The target is a YHS domain-containing protein from Armatimonadota.

Target sequence (its residues carry no prefix): MQLADYTNDKGEIVCPVMGTIIKDKSKAVGTYDFEGKRYYFCCGGCPELFEADPAKYSDGKALEPETKTDEHDH

Starting antibody Fv (heavy chain H: and light chain L:, each numbered sequentially): VH: QVKLVESGGGVVQPGRSLRLSCEASGFSVSGKTMHWVRQAPGKGLEWVAVIQGSHDNEYYADSVKGRFTISRDNSKNTVFMQMDSLRAEDTAVYYCHRLDLTRYDAFDYWGQGTLVTVSS VL: DIQMTQSPSTLSASVGDRVTITCRASQFIYFFLAWYQQKPGKAPKLLIYKAINLASGVPSRFSGSGSETHFTLTISSLQPDDVATYYCQEHFSTARTFGQGTKVEIK

Here is the predicted structure of the unmutated complex.
């Protein structure tokens, strides 16, 4: 059975780590298959973050980072 | 417990080939993103190649594209780099590198490096 | 490819001085920046990940700041053990570009 692409509620392919819309799958910076879905990434560092904890990112609700990059969140 | 050991370096003439190995212990290379980084004598660090954890997607520095090939053999728990058409400017210590980043931790693993010397 | 420009190339300071090294990316890299320390004959060692986070086992005198395109590594009180070359590395692109390095010396 072919894996379904991971998408947002609008059916757009999004990076599960950053939330960035990936308009063209061929330009994704890597892929990862998890629990029957294929995930696509927007940047070179996103696959490594996802690999470390796929369950954390897989539902799109633990995005990195959402607002300010200068916040010192742990 | 995590250890990376590079091997396969040596002295070769320009135009020849070498195959580097990076044997891992303490974790499985399967499903893990792995990098090669090199450093020419007396120079800075240069990223060379990556093999990503799923689907073995490979990316290369422009300076090595078409000449170097990164690969993985899960049964040997080893990452390789086939280096063809070697040039003098490829002379460097080659490191195998893994960086395991989580929200709260980072685990930084480097091998000891293996020296490649390309000279006539 | 992303260009990473470190400054200064060489820095000479006294024990106890506050030392600042900067790294500028040629494009927006968000928080995807790491800092490494390298002593002669050794593999690099991670100091800072995701721009601001101190790696385990790294002395608290090291800190990272910045985001987007401008990043700073600070040593609050330079110690003899801190004599080394320091590199930034972007983790945003697949190329994972390093800066040119900053050599820190004790005068």
């Amino acid at each position: 059975m072919q894996l379904a692409d991971y998408t947002n509620d609008k059916g757009e392919i999004v990076c599960p780590v950053m939330g960035t819309i990936i308009k063209d799958k061929s330009k994704a910076v890597g892929t990862y298959d998890f629990e029957g879905k294929r995930y696509y990434f927007c940047c070179g560092g996103c696959p490594e973050l996802f690999e470390a904890d796929p369950a954390k990112y897989s539902d799109g609700k633990a995005l990195e980072p959402e607002t300010k990059t200068d916040e010192h969140d742990h | 417990q995590v250890k990376l050991v590079e091997s396969g370096g040596g002295v070769v003439q320009p135009g020849r080939s070498l195959r580097l190995s990076c044997e891992a212990s303490g974790f499985s290379v399967s499903g893990k993103t792995m990098h090669w980084v090199r450093q020419a004598p007396g120079k800075g660090l240069e990223w060379v190649a990556v093999i990503q954890g799923s689907h073995d997607n490979e990316y290369y520095a422009d300076s090595v594209k078409g000449r170097f090939t990164i690969s993985r053999d899960n049964s040997k728990n080893t990452v390789f780099m086939q280096m063809d058409s070697l040039r003098a400017e490829d002379t460097a210590v080659y490191y195998c590198h893994r960086l395991d980043l989580t929200r709260y931790d980072a685990f930084d693993y480097w091998g000891q490096g293996t020296l490649v010397t390309v000279s006539s | 490819d992303i260009q990473m420009t470190q400054s200064p190339s060489t820095l000479s300071a006294s024990v106890g001085d506050r030392v600042t090294i900067t790294c500028r990316a040629s494009q927006f890299i968000y928080f995807f920046l790491a800092w490494y320390q390298q002593k002669p004959g050794k593999a690099p060692k991670l100091l800072i990940y995701k721009a601001i986070n101190l790696a385990s086992g790294v002395p608290s005198r090291f800190s990272g700041s910045g985001s987007e395109t401008h990043f700073t590594l600070t040593i609050s009180s330079l110690q003899p053990d801190d004599v080394a070359t320091y590199y930034c590395q972007e983790h945003f692109s697949t190329a994972r570009t390093f800066g040119q390095g900053t050599k820190v010396e004790i005068k």

Every structure and every change in binding below comes from computation, not experiment.

## Candidate 1: H:S54 and L:F31

Problem: H:S54 in CDR-H2 rests against Y32, and L:F31 in CDR-L1 touches M18, E64 and P65. What do H:S54->I and L:F31->Y together do to the predicted strength of the complex?

Solution: They weaken it greatly, leaving no reliable pose. Either the bulky isoleucine or the added tyrosine hydroxyl could be responsible. The starting design remains the parent sequence.

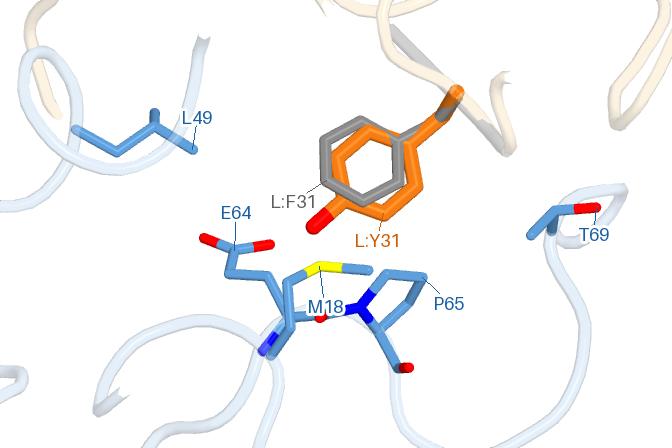
L:F31->Y, overlaid on the earlier design's pose near M18, E64 and P65, with the old side chain gray, the new one orange and target residues blue. Here and below, any dashes link polar atoms that lie close in one sampled model; some don't hold up in repeat predictions, and the text doesn't count them.

## Candidate 2: H:T33 and L:H91

Problem: H:T33 in CDR-H1 touches E48 and hydrogen-bonds to E51, while L:H91 in CDR-L3 makes a backbone hydrogen bond with G45. Is predicted binding gained or reduced with H:T33->K and L:H91->K?

Solution: Sharply reduced, so both are dropped. The complex cannot be modelled with confidence. Lysine might seem suited to nearby glutamates, but one or both long side chains may not fit.

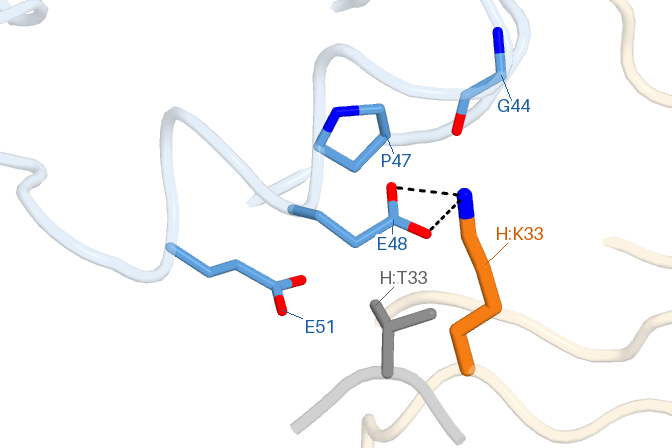
H:T33->K beside P47, E48 and E51.

## Candidate 3: H:H55

Problem: H:H55 in CDR-H2 touches and hydrogen-bonds to T31, D33 and R38. Would the H:H55->R variant be expected to bind better or worse than the parent sequence?

Solution: About the same, and histidine stays. Arginine keeps the bond to T31 and leans on R38, but brings two positive charges together. Gains and losses may cancel.

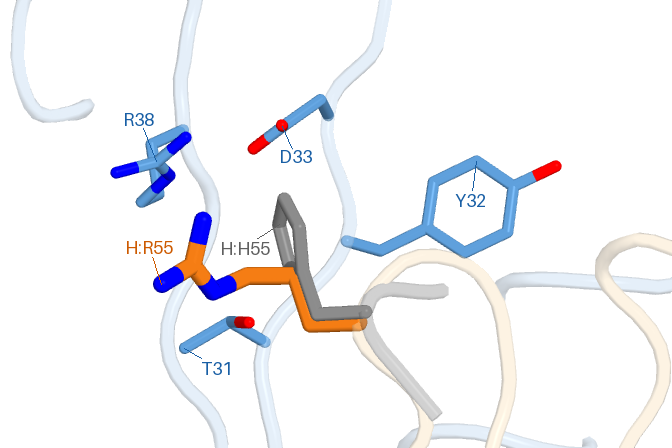
H:H55->R with T31, D33 and R38.

## Candidate 4: L:F32

Problem: L:F32 in CDR-L1 lies against M18, C43 and G45. Which word fits the predicted binding of L:F32->G, stronger or weaker?

Solution: Much weaker, with no trustworthy pose, so it is discarded. Glycine probably leaves this nonpolar patch uncovered and may loosen the loop.

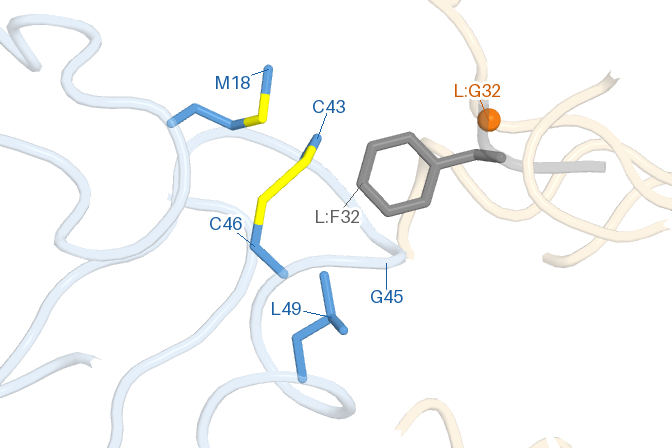
L:F32->G near M18, C43 and G45.

## Candidate 5: L:F32

Problem: The same phenylalanine covers M18, C43 and G45. What does L:F32->W do to the modelled strength of the complex?

Solution: It strengthens it. Tryptophan keeps all three contacts and also reaches C46 and L49 in the target's helix, probably burying more nonpolar surface. This becomes the parent sequence.

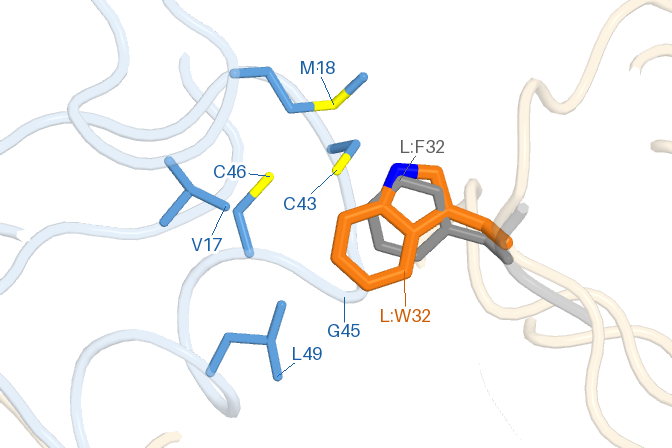
L:F32->W among M18, C43, G45, C46 and L49.

## Candidate 6: H:H55

Problem: H:H55 now touches T31 and D33 and hydrogen-bonds to D33 and R38. Is computed binding gained or reduced with H:H55->R in this background?

Solution: Neither, and the parent sequence stands. Arginine contacts D33 and the like-charged R38 without histidine's hydrogen bonds. H:Q52 gains contacts with G30 and T31 while H:S54 loses Y32, suggesting an even trade.

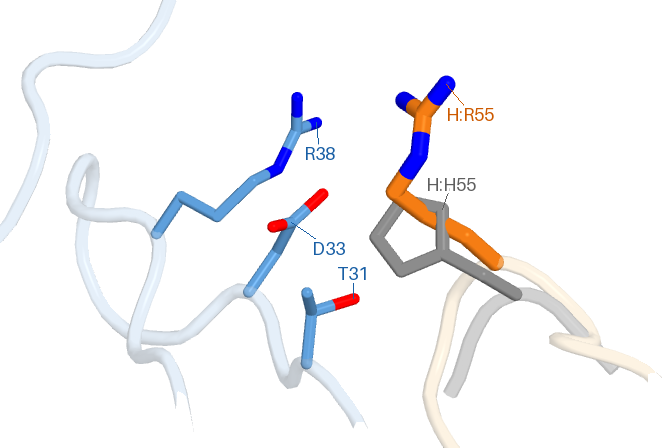
H:H55->R beside T31, D33 and R38.

## Candidate 7: L:R96

Problem: L:R96 in CDR-L3 forms a salt bridge with E48. Would L:R96->S be predicted to bind better or worse than the parent sequence?

Solution: Far worse, so arginine stays. Serine makes no lasting contact with the target, and L:F31 loses P65. The short, neutral side chain likely leaves E48 without a countercharge.

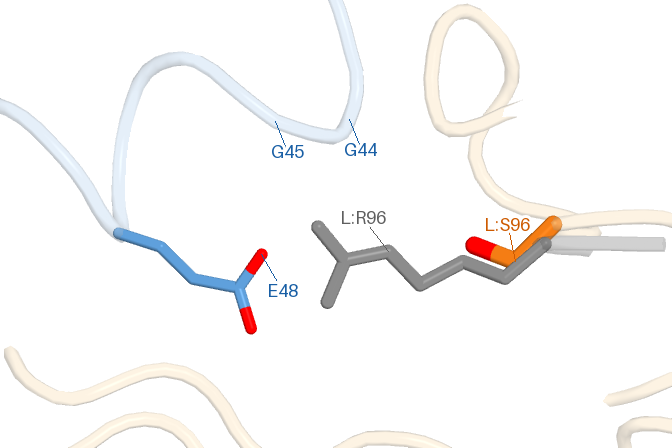
L:R96->S near G44, G45 and E48.

## Candidate 8: H:L101

Problem: H:L101 in CDR-H3 sits against L49. Is the expected binding of H:L101->I stronger or weaker?

Solution: About equal, and leucine is retained. Isoleucine, similar in size and hydrophobicity, still touches L49. Elsewhere, a new salt bridge from H:R103 to D53 may offset contacts lost by H:H55 and H:Y59.

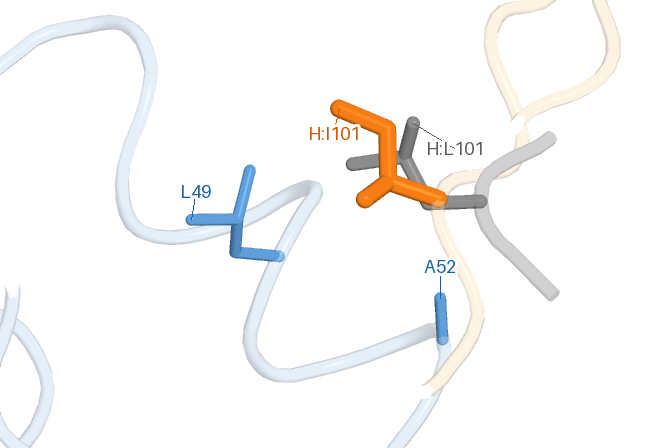
H:L101->I with L49 and A52.

## Candidate 9: H:S54 and H:H55

Problem: H:S54 touches Y32, and H:H55 engages T31, D33 and R38. What do H:S54->T and H:H55->R do to the predicted strength of the complex?

Solution: They strengthen it, and both enter the parent sequence. Threonine keeps Y32 and hydrogen-bonds to the backbone and side chain of D33. Arginine touches D33 and R38, and H:Q52 gains G30 and T31. Since arginine alone made little difference, threonine probably drives the gain, though it may need its new neighbour.

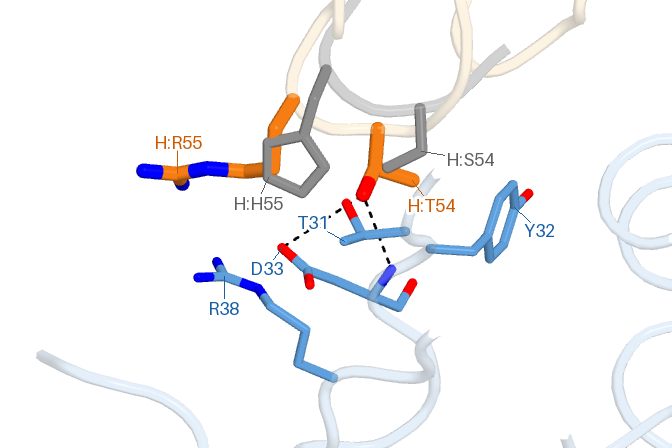
H:S54->T and H:H55->R along T31, Y32, D33 and R38.

## Candidate 10: H:T54

Problem: H:T54 touches Y32 and bonds to both the backbone and side chain of D33. Is modelled binding gained or reduced with H:T54->H?

Solution: Greatly reduced, so threonine stays. Histidine touches Y32 and D33 but makes neither hydrogen bond. Its ring apparently cannot stand in for a well-placed hydroxyl against this strand.

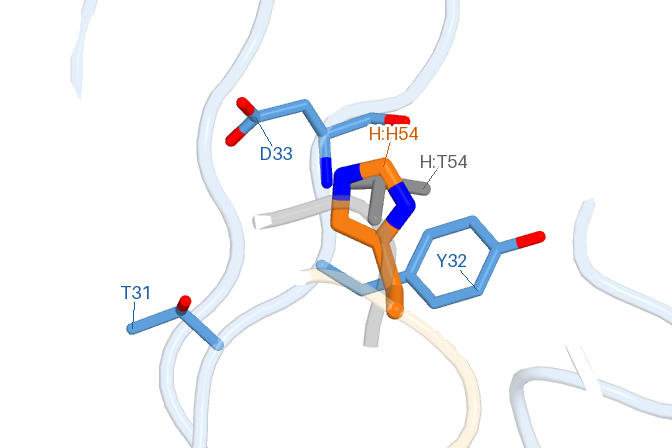
H:T54->H beside Y32 and D33.

## Candidate 11: H:T54 and H:Y104

Problem: H:T54 holds Y32 and D33, while H:Y104 in CDR-H3 only grazes K56. Would a variant with H:T54->S and H:Y104->W be expected to bind better or worse than the parent sequence?

Solution: Far worse, and neither is kept. Serine retains Y32 and the backbone bond to D33 but loses the side-chain bond. Tryptophan meets E66, and L:F31 loses E64. Threonine's methyl may help orient its hydroxyl, but the tryptophan could equally explain the drop.

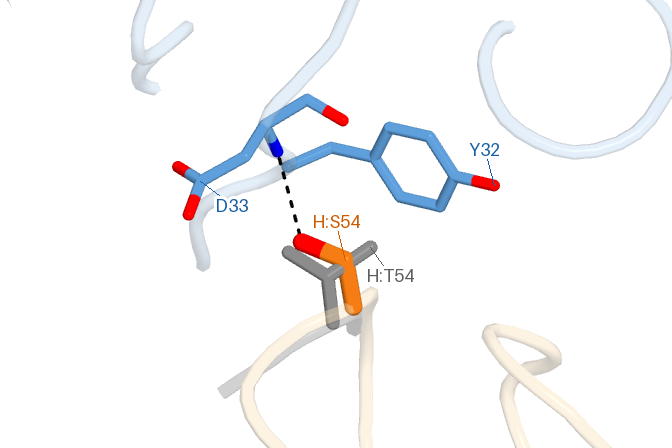
H:T54->S with Y32 and D33.

## Candidate 12: H:L101

Problem: H:L101 now rests on both E48 and L49. Which describes the computed binding of H:L101->Y, stronger or weaker?

Solution: Stronger, giving a new parent sequence. Tyrosine touches the same residues, so the contacts alone do not explain the gain. Its broad ring may cover the helix more fully than leucine or isoleucine.

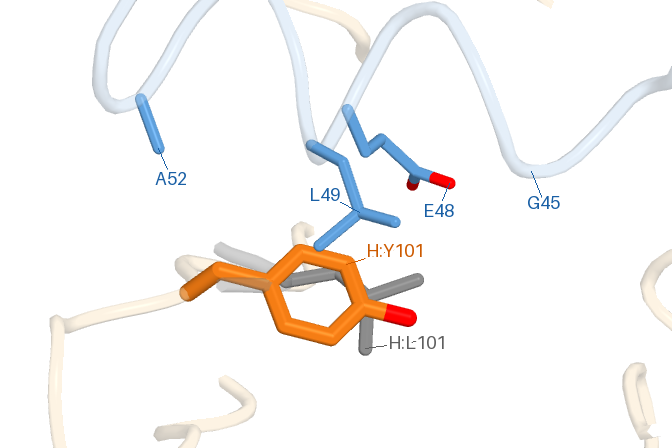
H:L101->Y near G45, E48, L49 and A52.

## Candidate 13: L:R96

Problem: L:R96 still pairs with E48, which H:Y101 also touches. What does L:R96->S do to the predicted strength of this complex?

Solution: It weakens it severely and is set aside. Serine again has no stable partner, and a new contact between L:T94 and V29 does not compensate. The salt bridge seems important in both backgrounds.

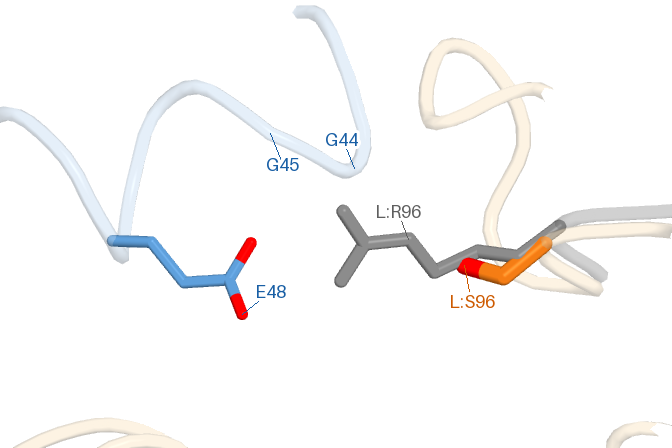
L:R96->S beside G44, G45 and E48.

## Candidate 14: H:Q52

Problem: H:Q52 in CDR-H2 touches G30 and P47 and hydrogen-bonds to the T31 backbone. Is expected binding gained or reduced with H:Q52->L?

Solution: Reduced, so glutamine remains. Leucine touches V29 and P47 but cannot make that bond. H:T54 loses its bond to the D33 backbone, and H:R55 loses D33 and R38, suggesting that glutamine positions the loop.

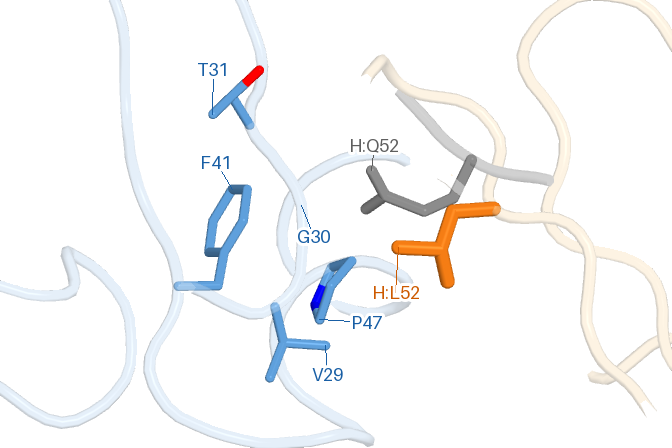
H:Q52->L among V29, G30, T31 and P47.

## Candidate 15: L:Y30 and L:H91

Problem: L:Y30 in CDR-L1 lies against M18, and L:H91 bonds to G45 through the backbone. Would a variant with L:Y30->E and L:H91->Q be predicted to bind better or worse than the parent sequence?

Solution: Worse, and both are dropped. Glutamate hardly reaches M18, while glutamine preserves the backbone bond. Losing aromatic cover on the methionine is a plausible cause, but neither substitution is tested alone.

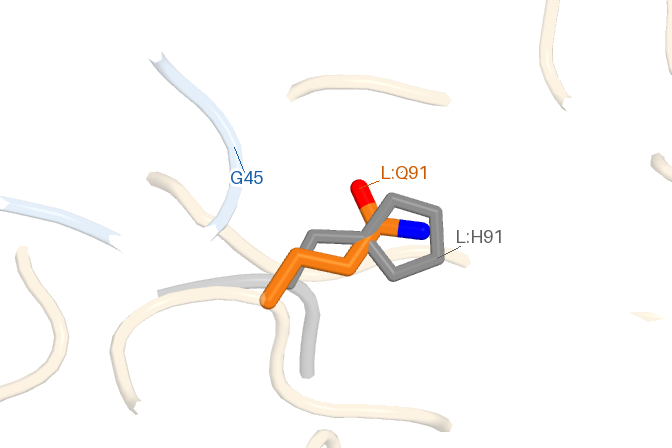
L:H91->Q with G45.

## Candidate 16: L:W32

Problem: L:W32 spans M18, C43, G45, C46 and L49. Is the modelled binding of L:W32->F stronger or weaker?

Solution: Weaker, so tryptophan stays. Phenylalanine keeps the other contacts but falls short of L49. The order of tryptophan, phenylalanine and then glycine suggests that this patch rewards a large aromatic surface.

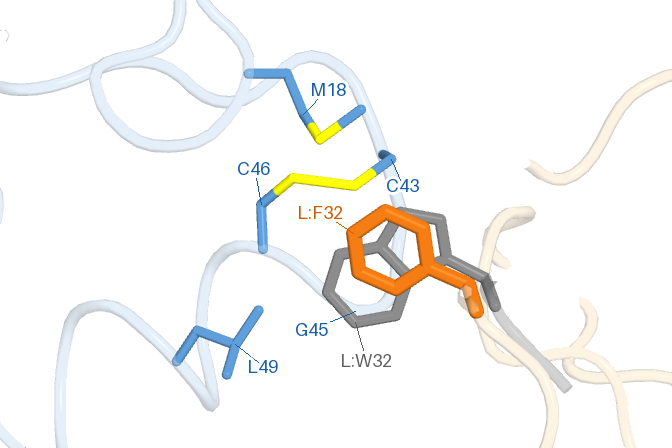
L:W32->F near M18, C43, G45, C46 and L49.

## What the target wants

The best design is candidate 12, carrying L:F32->W, H:S54->T, H:H55->R and H:L101->Y. It is predicted to bind far better than the start, with a confidently modelled interface.

Final sequence: VH: QVKLVESGGGVVQPGRSLRLSCEASGFSVSGKTMHWVRQAPGKGLEWVAVIQGTRDNEYYADSVKGRFTISRDNSKNTVFMQMDSLRAEDTAVYYCHRLDYTRYDAFDYWGQGTLVTVSS VL: DIQMTQSPSTLSASVGDRVTITCRASQFIYFWLAWYQQKPGKAPKLLIYKAINLASGVPSRFSGSGSETHFTLTISSLQPDDVATYYCQEHFSTARTFGQGTKVEIK

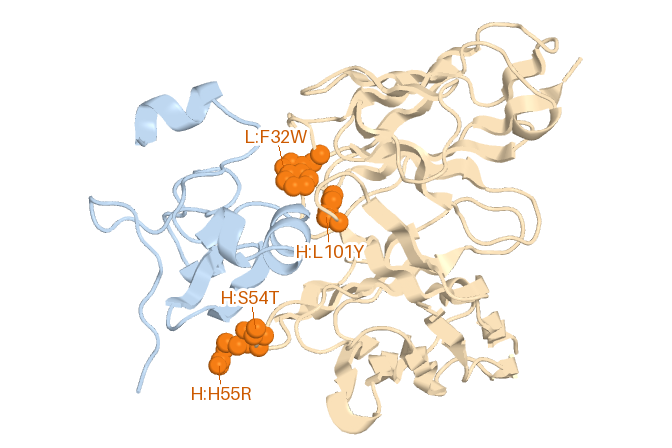
The final complex, with the target pale blue, the binder pale orange and side chains that differ from the start as orange spheres.

The predictions favor aromatic side chains over the target's nonpolar surface: tryptophan at L:32, spanning M18 to L49, and tyrosine at H:101, against E48 and L49. L:Y30 and L:F31 add cover around M18.

They also favor arginine at L:96 to pair with E48. Along the strand from G30 to D33, they prefer precise hydrogen bonding from glutamine at H:52 and threonine at H:54, supported by H:N57 and H:Y59. H:55 tolerates histidine or arginine.

The modelled interface also retains H:T33 bonding to E51, H:H35 bonding to E48, L:K50 pairing with E64, and backbone bonds from L:H91 and L:F92 to G45 and G44, though none is tested alone.

The substitutions that the predictions advise against are those that shrink L:32, remove the charge at L:96, or give up hydrogen bonds for a hydrophobic side chain at H:52 or a larger ring at H:54.